Designing an antibody against bacterial MsrB

The surface this antibody covers on bacterial peptide methionine sulfoxide reductase MsrB is made mostly of loops, with some strand residues alongside. It offers aromatic rings to pack against, arginines to pair with and exposed backbone for hydrogen bonds.

Target sequence: MREPTGSYNRPSDEELKKRLTARQYDVMCNNGTEAPYSSEYWDSDAEGIYVNAVTGEPLFTSYDKFSSGCGWPSFSKPIDEASIREKNDTSHGMVRTEVRSTGGDFHLGHVFTDGPEERGGLRYCINGAAIRFIPREDIEVEGYSYLLPYLKSREREAENKK

Starting antibody Fv, heavy and light variable domains: VH: EVQLVESGGGLVKPGGSLKLSCAASGFDFSKYSMSWVRQSPEKRLEWVATIDVYIQEIYYPDSVKGRFTISRDNAKNTLYLQMSSLRSDDTAIYYCTRNGRDGRGMEYWGQGTILTVSS VL: DIVVTQSPKFMSTSAGDRVSITCKARQDIKSMINWYQQKPGQSPKLLIYRASNRHTGVPDRFTGSGSGTDFTLTISSVQSEDVADYFCQQVFGATQTFGAGTKLELK

Backbone model:
Amino acid sequence: MREPTGSYNRPSDEELKKRLTARQYDVMCNNGTEAPYSSEYWDSDAEGIYVNAVTGEPLFTSYDKFSSGCGWPSFSKPIDEASIREKNDTSHGMVRTEVRSTGGDFHLGHVFTDGPEERGGLRYCINGAAIRFIPREDIEVEGYSYLLPYLKSREREAENKK
Amino acid sequence: EVQLVESGGGLVKPGGSLKLSCAASGFDFSKYSMSWVRQSPEKRLEWVATIDVYIQEIYYPDSVKGRFTISRDNAKNTLYLQMSSLRSDDTAIYYCTRNGRDGRGMEYWGQGTILTVSS
Amino acid sequence: DIVVTQSPKFMSTSAGDRVSITCKARQDIKSMINWYQQKPGQSPKLLIYRASNRHTGVPDRFTGSGSGTDFTLTISSVQSEDVADYFCQQVFGATQTFGAGTKLELK
């Protein structure tokens, strides 16, 4: 079980500019929205987890990812609701619910209530630039072994619905 | 059956304004992103506006940004295009389209309504 | 806006011939290109989506190919009902762009 104390802190802005691409920085630090279909993840069905691109905080699994008809990665729920912070967003003359990481307070995207009812009715629409994919086979070497019981449970659940 | 019926086209002088409508039926209008696409007398197609349902964004090309406004009324199953500061190169057939999922483009098109901008 | 260049502008061919229409994007758009057919007096109809997928009801003689910047629509055996204008459309990102079109005629 990975419980690193203070592991999900926000680095200095200087370090962020050095580590992140211009696109990642604009999304995560300046609340930008990447162009639709430009993410490497929007249509991916690869098995694994998606972590915060800066901190490595686990955010979503592939088993909660679904095709929503849009050009961004979409998830029905996070791994842990405590990792996500919601905030009202009134930009563009509309009220939306912004999703930020609790660790480091980075912009991730938005959550909507039009998700599949059988999955809980929520749709987390996430900028691919805010996340990094860790393939199922790399979970242990990347330090996420504590999630394996959860992932194996989700794998069995997905197989039973086939 | 999916049906899209445009209306409101006509003759307008340069600098004028006009509002187009598109009546939609045969599907749950509120669940779909919608677009306007125009076709010039030379048969060129140009996308002019999209109203997205997935992240609730509105998109325009530079050629019409600031002059055209797309909107919808889900209670009336109607898509609109408000056009202002019209120029002669806005003369076209204007099509209402329903966008497909996942970048599939325009799966359904109306018959179009004609706008002519001439002095 | 992402410019796409479509060629040829005109094509005159015989029934049964194989024809190809190309669309070239100025930047990598992955497979985010669609193809439309517009018969005389009609609205455009979707033929191919995301470079290579036939839309429902589109005959097998229509094939889309390519990725990145170079895309091709191929008609393997032209029929008389294929007389039309053909357009490509890029849908990569927030803006969309159509090619200038190709008019296909029979001799």

Every structure and binding outcome here is computed rather than measured. Numbering runs sequentially along each chain and follows no antibody scheme. Binder residues are marked heavy or light, and all others belong to the target. Each variant is built on the best design so far, called the template.

At the start, CDR-H2 sets heavy Tyr54 against Gly69 and Cys70, heavy Ile55 against Trp72, Phe112 and Cys125, and heavy Glu57 in a salt bridge with Arg96. CDR-H3 meets Tyr37, Trp42 and Gly69, while the light chain lies along Pro36, Tyr37, Ser38 and Trp42.

1. With heavy p.Arg101Asn + heavy p.Asp102Lys, does the binder hold the target any differently? Result: Yes, it is predicted to hold less well. In the template, both residues rest on Gly69, and heavy Asp102 also bonds to that glycine's backbone and touches Trp42. The variant cannot be placed reliably, so neither edit can be singled out.

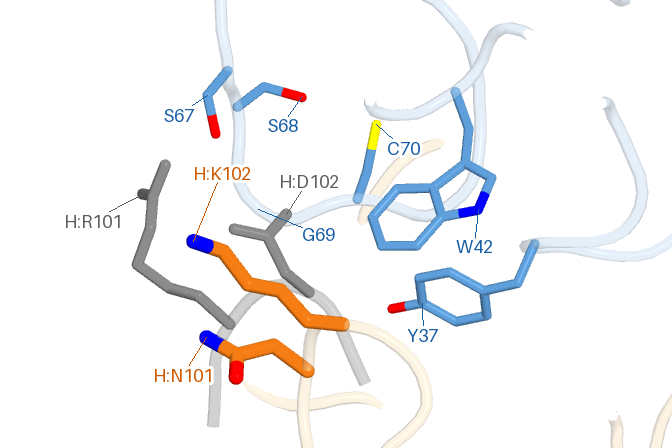
Heavy p.Arg101Asn + heavy p.Asp102Lys near Tyr37, Trp42 and Gly69, with old side chains gray, new ones orange and target residues blue. These views use one predicted model apiece and draw its polar contacts as dashes; some don't hold up in repeat predictions, and the text doesn't count them.

2. What's the binding verdict on heavy p.Tyr54Phe + light p.Ala94Trp? Result: Favorable, with far stronger predicted binding, and this variant becomes the template. Heavy Phe54 retains the packing on Gly69 and Cys70 and the backbone hydrogen bond to Arg123. Where light Ala94 only grazes Ala35 and Pro36, tryptophan spreads from Thr33 through Pro36, although heavy Ile55 loses Cys125. Laying a broad ring along this loop plausibly drives the gain, but the edits are not tested separately.

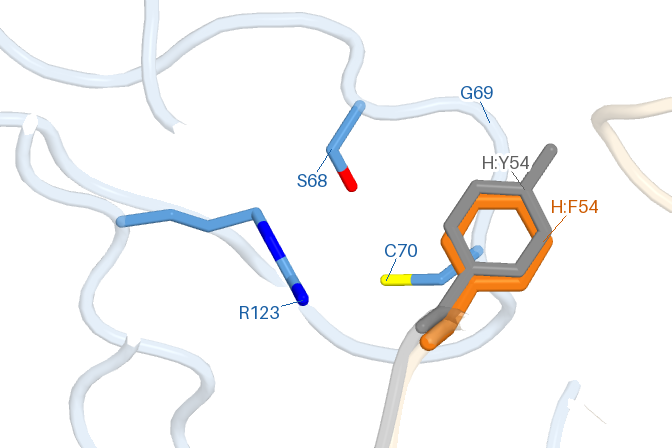
Heavy p.Tyr54Phe beside Gly69, Cys70 and Arg123.

3. Would you keep heavy p.Gln56Gly + heavy p.Arg101Asp or drop it? Result: Drop it; modelled binding suffers badly. The template has heavy Gln56 against Met94 and Phe112, and heavy Arg101 against Gly69. One edit removes a side chain and the other reverses a charge. Either could hurt, and no dependable arrangement emerges to show how.

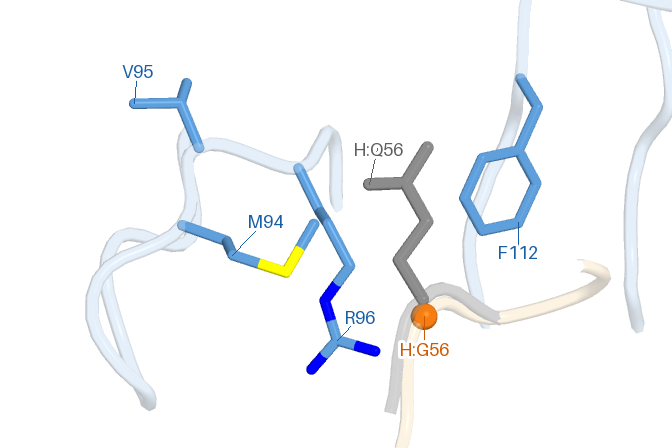
Heavy p.Gln56Gly beside Met94, Arg96 and Phe112.

4. True or false: heavy p.Phe54Tyr + light p.Trp94Asp would boost affinity? Result: False; predicted affinity goes down. Heavy Tyr54 keeps the existing contacts and adds a hydrogen bond to the Gly69 backbone, and heavy Ile55 regains Cys125. Light Asp94, however, reaches only Ala35 of the stretch that tryptophan covers. The lost packing seems to outweigh the additions.

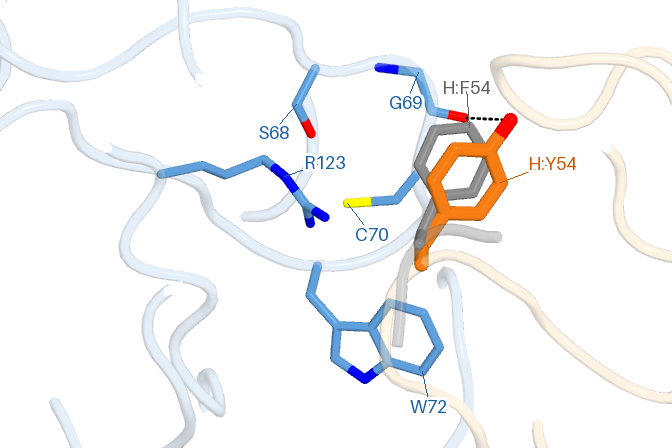
Heavy p.Phe54Tyr with Gly69, Cys70, Trp72 and Arg123.

5. If we make heavy p.Phe54Ser + light p.Met32Tyr, do we lose affinity? Result: Yes, computed affinity falls sharply. Serine removes the ring lying on Gly69 and Cys70, while tyrosine replaces a flexible chain against Tyr37 and Trp42. A gap at one site or crowding at the other is possible, but the variant's placement is too uncertain to tell.

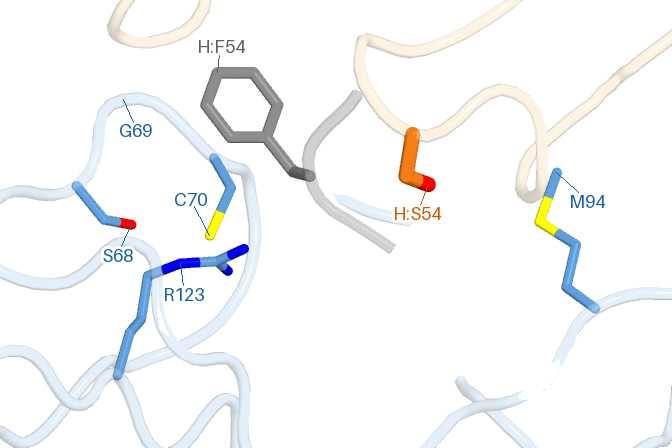
Heavy p.Phe54Ser, overlaid on the template's pose, near Gly69, Cys70 and Arg123.

6. If we swap in light p.Lys30His + light p.Trp94Glu, does the binder's hold change? Result: Yes, its predicted hold is much weaker. Light Lys30 has no consistent target contact to lose, whereas light Trp94 covers Thr33 through Pro36. Putting an acid near Glu34 in place of that ring is the likelier cause, though there is no trustworthy model of the new contacts.

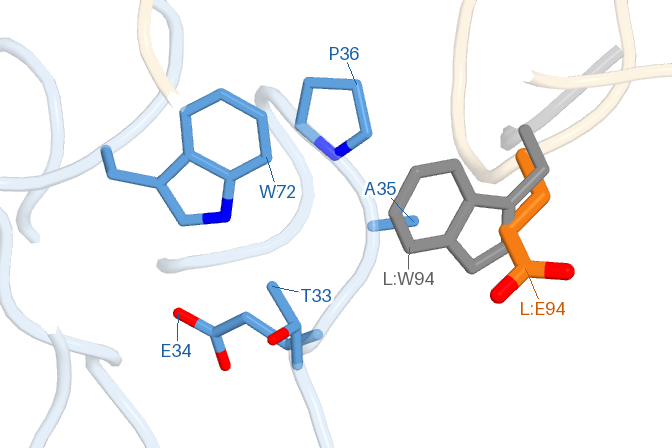
Light p.Trp94Glu beside Thr33, Glu34, Ala35 and Pro36.

7. What's the verdict on heavy p.Gln56Leu + light p.Gly93Phe? Result: Favorable; binding is predicted to strengthen, and both edits enter the template. Heavy Leu56 keeps Phe112 but leaves Met94, and light Phe93 merely brushes Ala35, as the glycine does. Elsewhere, heavy Asp102 gains a backbone hydrogen bond to Tyr37, while light Phe92 trades packing on Tyr37 for Arg23 and bonds through its backbone to Ser38. Heavy Arg101 stops packing on Gly69, and light Met32 on Trp42. Nonpolar leucine may suit Phe112, but these scattered changes leave the cause unclear.

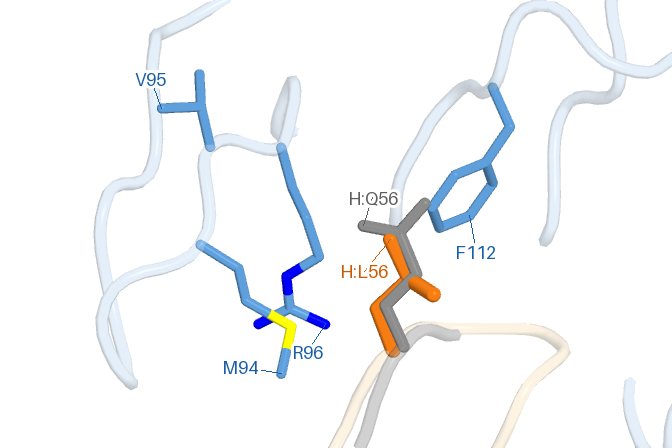
Heavy p.Gln56Leu with Met94, Arg96 and Phe112.

8. Would you keep or drop heavy p.Leu56Met + heavy p.Gly100Asn? Result: Drop it; expected binding suffers greatly. Heavy Met56 extends beyond Phe112 to Met94 and Arg96, while heavy Asn100 lacks even the glycine's faint touch on Tyr37. Heavy Arg104 settles against Pro36 and Tyr37, but hydrogen bonds vanish from heavy Arg101 to Ser68, heavy Asp102 to Tyr37 and light Phe92 to Ser38. Glycine may permit a CDR-H3 shape that supports those bonds.

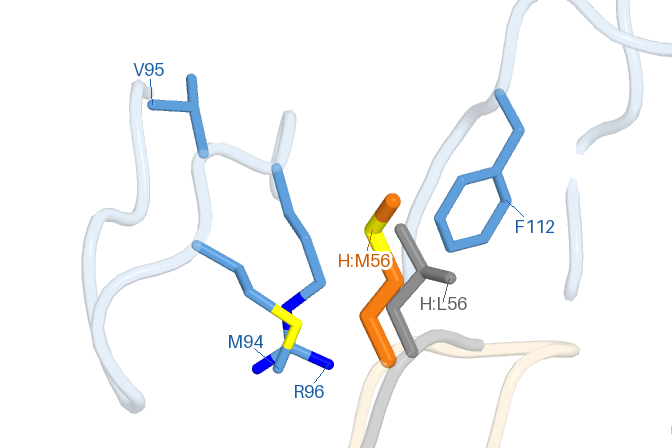
Heavy p.Leu56Met near Met94, Arg96 and Phe112.

9. True or false: on the present template, heavy p.Phe54Tyr + light p.Trp94Asp would raise affinity? Result: False; predicted affinity drops steeply. Before the edits, heavy Phe54 meets Gly69, Cys70 and Arg123, while light Trp94 bonds to the Thr33 backbone and lies against Glu34, Ala35, Pro36 and Trp72. Afterward, no convincing complex emerges. As in variant 4, losing tryptophan is the likelier explanation.

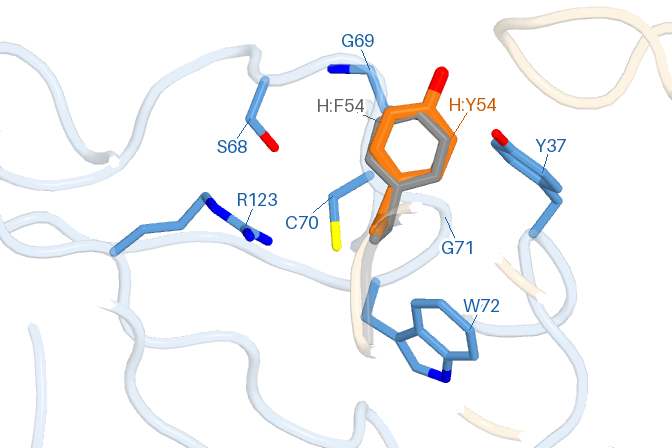
Heavy p.Phe54Tyr among Tyr37, Gly69, Cys70 and Arg123.

10. If we make heavy p.Asp102Tyr + light p.Val91Thr, do we lose affinity? Result: No, we are predicted to gain it, and this becomes the template. Heavy Tyr102 keeps the backbone bond to Tyr37 and gives up Trp42 to rest on Gly69, with which it bonds backbone to backbone. Light Thr91 skims Ala35 and Pro36 as valine does, and now Ser38 too. Heavy Ile55 and heavy Glu57 both gain Thr33, the latter with a hydrogen bond. A closer fit to both target loops may explain the pair's benefit.

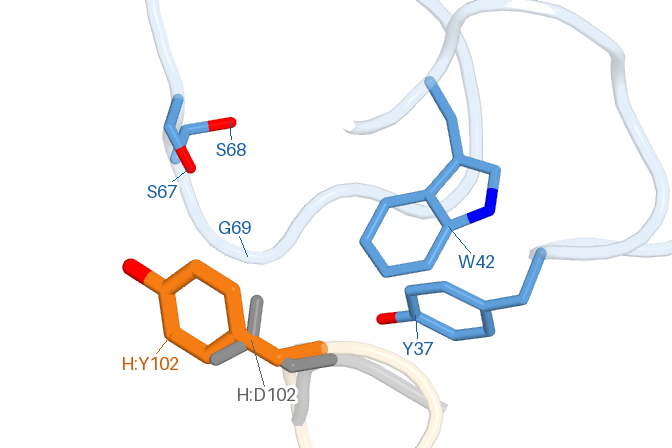
Heavy p.Asp102Tyr beside Tyr37, Trp42 and Gly69.

11. With heavy p.Ile55Lys + heavy p.Tyr59His, does the binder hold on any differently? Result: Not really; modelled binding is about the same, and the template stays. Heavy Lys55 keeps Thr33, Trp72, Arg96 and Cys125, losing Phe112 but bonding to the Cys125 backbone. Heavy His59 meets His92 just as tyrosine does. Heavy Phe54 gains Trp72 and light Trp94 gains packing on Thr33, while light Phe92 loses its bond to Ser38. Lysine's long hydrocarbon stem may stand in for isoleucine, with the other changes balancing out.

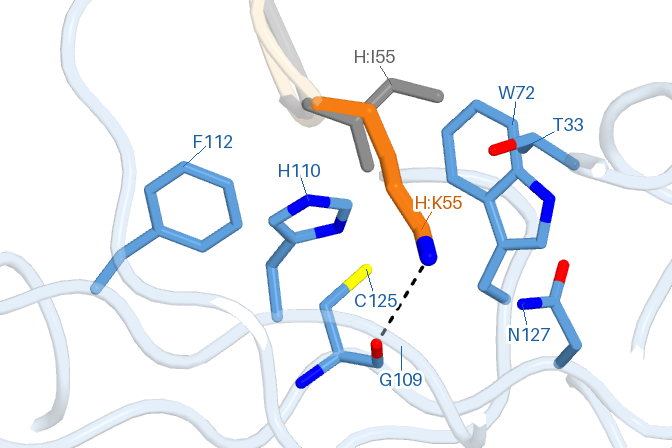
Heavy p.Ile55Lys among Thr33, Trp72, Phe112 and Cys125.

12. What's the binding verdict on heavy p.Phe54Ile + light p.Phe92Gly? Result: Unfavorable, with far weaker predicted binding. Heavy Ile54 keeps Cys70 and Arg123 but exchanges Gly69 for Trp72. Light Gly92 retains the backbone bonds to Arg23 and Ser38 but no longer packs on either. Light Lys30 gains a bond to the Ser38 backbone, and heavy Asp52 loses Trp72. Since the hydrogen bonds survive, the missing aromatic rings probably matter.

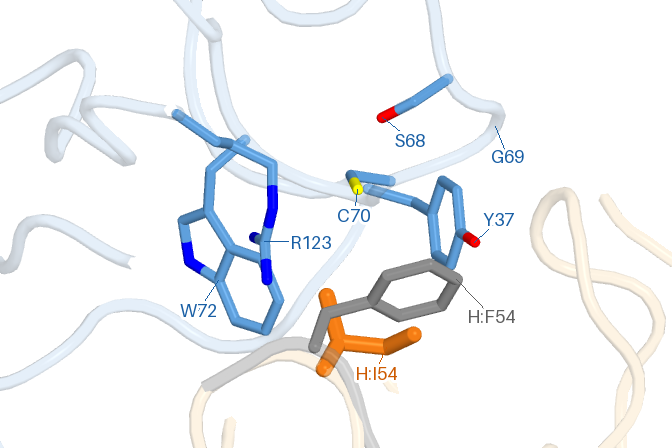
Heavy p.Phe54Ile with Gly69, Cys70, Trp72 and Arg123.

13. Would you keep heavy p.Asp52Tyr + heavy p.Ile58Leu or drop it? Result: Drop it; computed binding suffers severely. Heavy Asp52 sits against Trp72, whereas its replacement meets Pro36. Heavy Leu58 turns a glancing contact with His92 into a backbone hydrogen bond, and light Trp94 gains packing on Thr33. However, heavy Ile55 loses Thr33 and Cys125, and heavy Arg101 its bond to Ser68. The bulkier tyrosine may unseat CDR-H2.

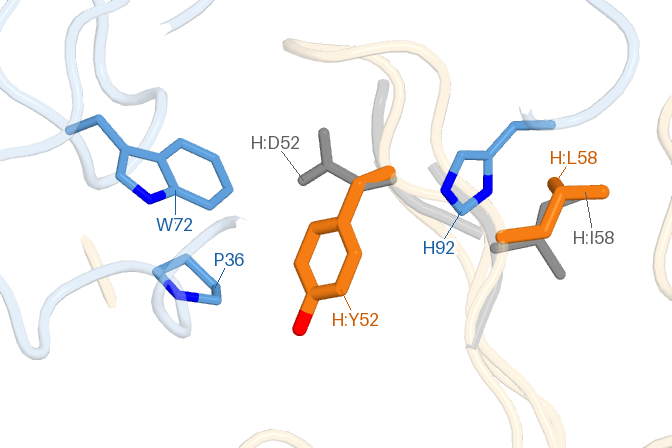
Heavy p.Asp52Tyr + heavy p.Ile58Leu near Pro36, Trp72 and His92.

14. True or false: heavy p.Gly100Arg + light p.Phe92Leu would boost affinity? Result: False; expected affinity goes far down. In the template, heavy Gly100 just reaches Tyr37, and light Phe92 packs against and bonds to Arg23 and Ser38. The variant has no reliable placement, so any explanation is tentative, but variants 8 and 12 also fare poorly on replacing this glycine or this ring.

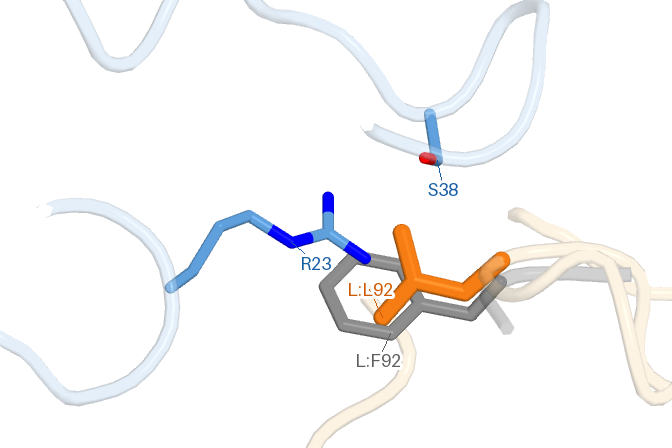
Light p.Phe92Leu, overlaid on the template's pose, beside Arg23 and Ser38.

The best design is variant 10, which has a confidently modelled interface and is predicted to bind far better than the start. It carries heavy p.Tyr54Phe + heavy p.Gln56Leu + heavy p.Asp102Tyr + light p.Val91Thr + light p.Gly93Phe + light p.Ala94Trp.

Final sequence: VH: EVQLVESGGGLVKPGGSLKLSCAASGFDFSKYSMSWVRQSPEKRLEWVATIDVFILEIYYPDSVKGRFTISRDNAKNTLYLQMSSLRSDDTAIYYCTRNGRYGRGMEYWGQGTILTVSS VL: DIVVTQSPKFMSTSAGDRVSITCKARQDIKSMINWYQQKPGQSPKLLIYRASNRHTGVPDRFTGSGSGTDFTLTISSVQSEDVADYFCQQTFFWTQTFGAGTKLELK

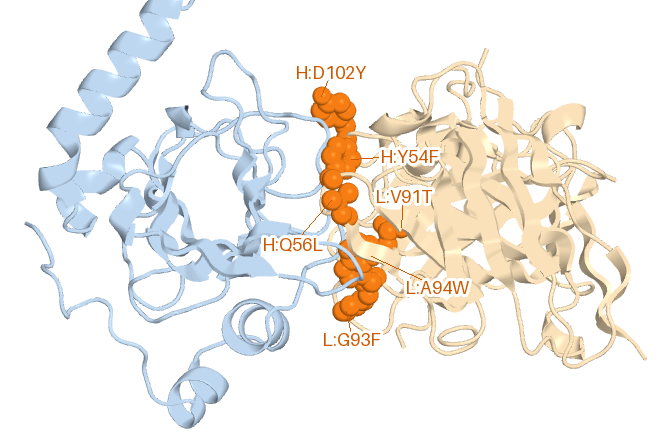
The final complex, with MsrB pale blue, the binder pale orange and side chains that differ from the start as orange spheres.

What does this target want? Because edits come in pairs, single-position preferences remain inferences. The predictions favor aromatic residues against its loops: light Trp94 along Glu34 to Pro36 and on Trp72, light Phe92 on Ser38 and the helical Arg23, and heavy Phe54 and heavy Tyr102 around Gly69. They favor nonpolar heavy Leu56 against Met94 and Phe112, and accept isoleucine or lysine at heavy position 55. The best model also retains the salt bridge from heavy Glu57 to Arg96 and a hydrogen bond from heavy Arg101 to Ser68. The predictions disfavor variants with an acid at light position 94, no ring at heavy 54 or light 92, added bulk at heavy 52 or heavy 100, or a replacement for heavy Arg101.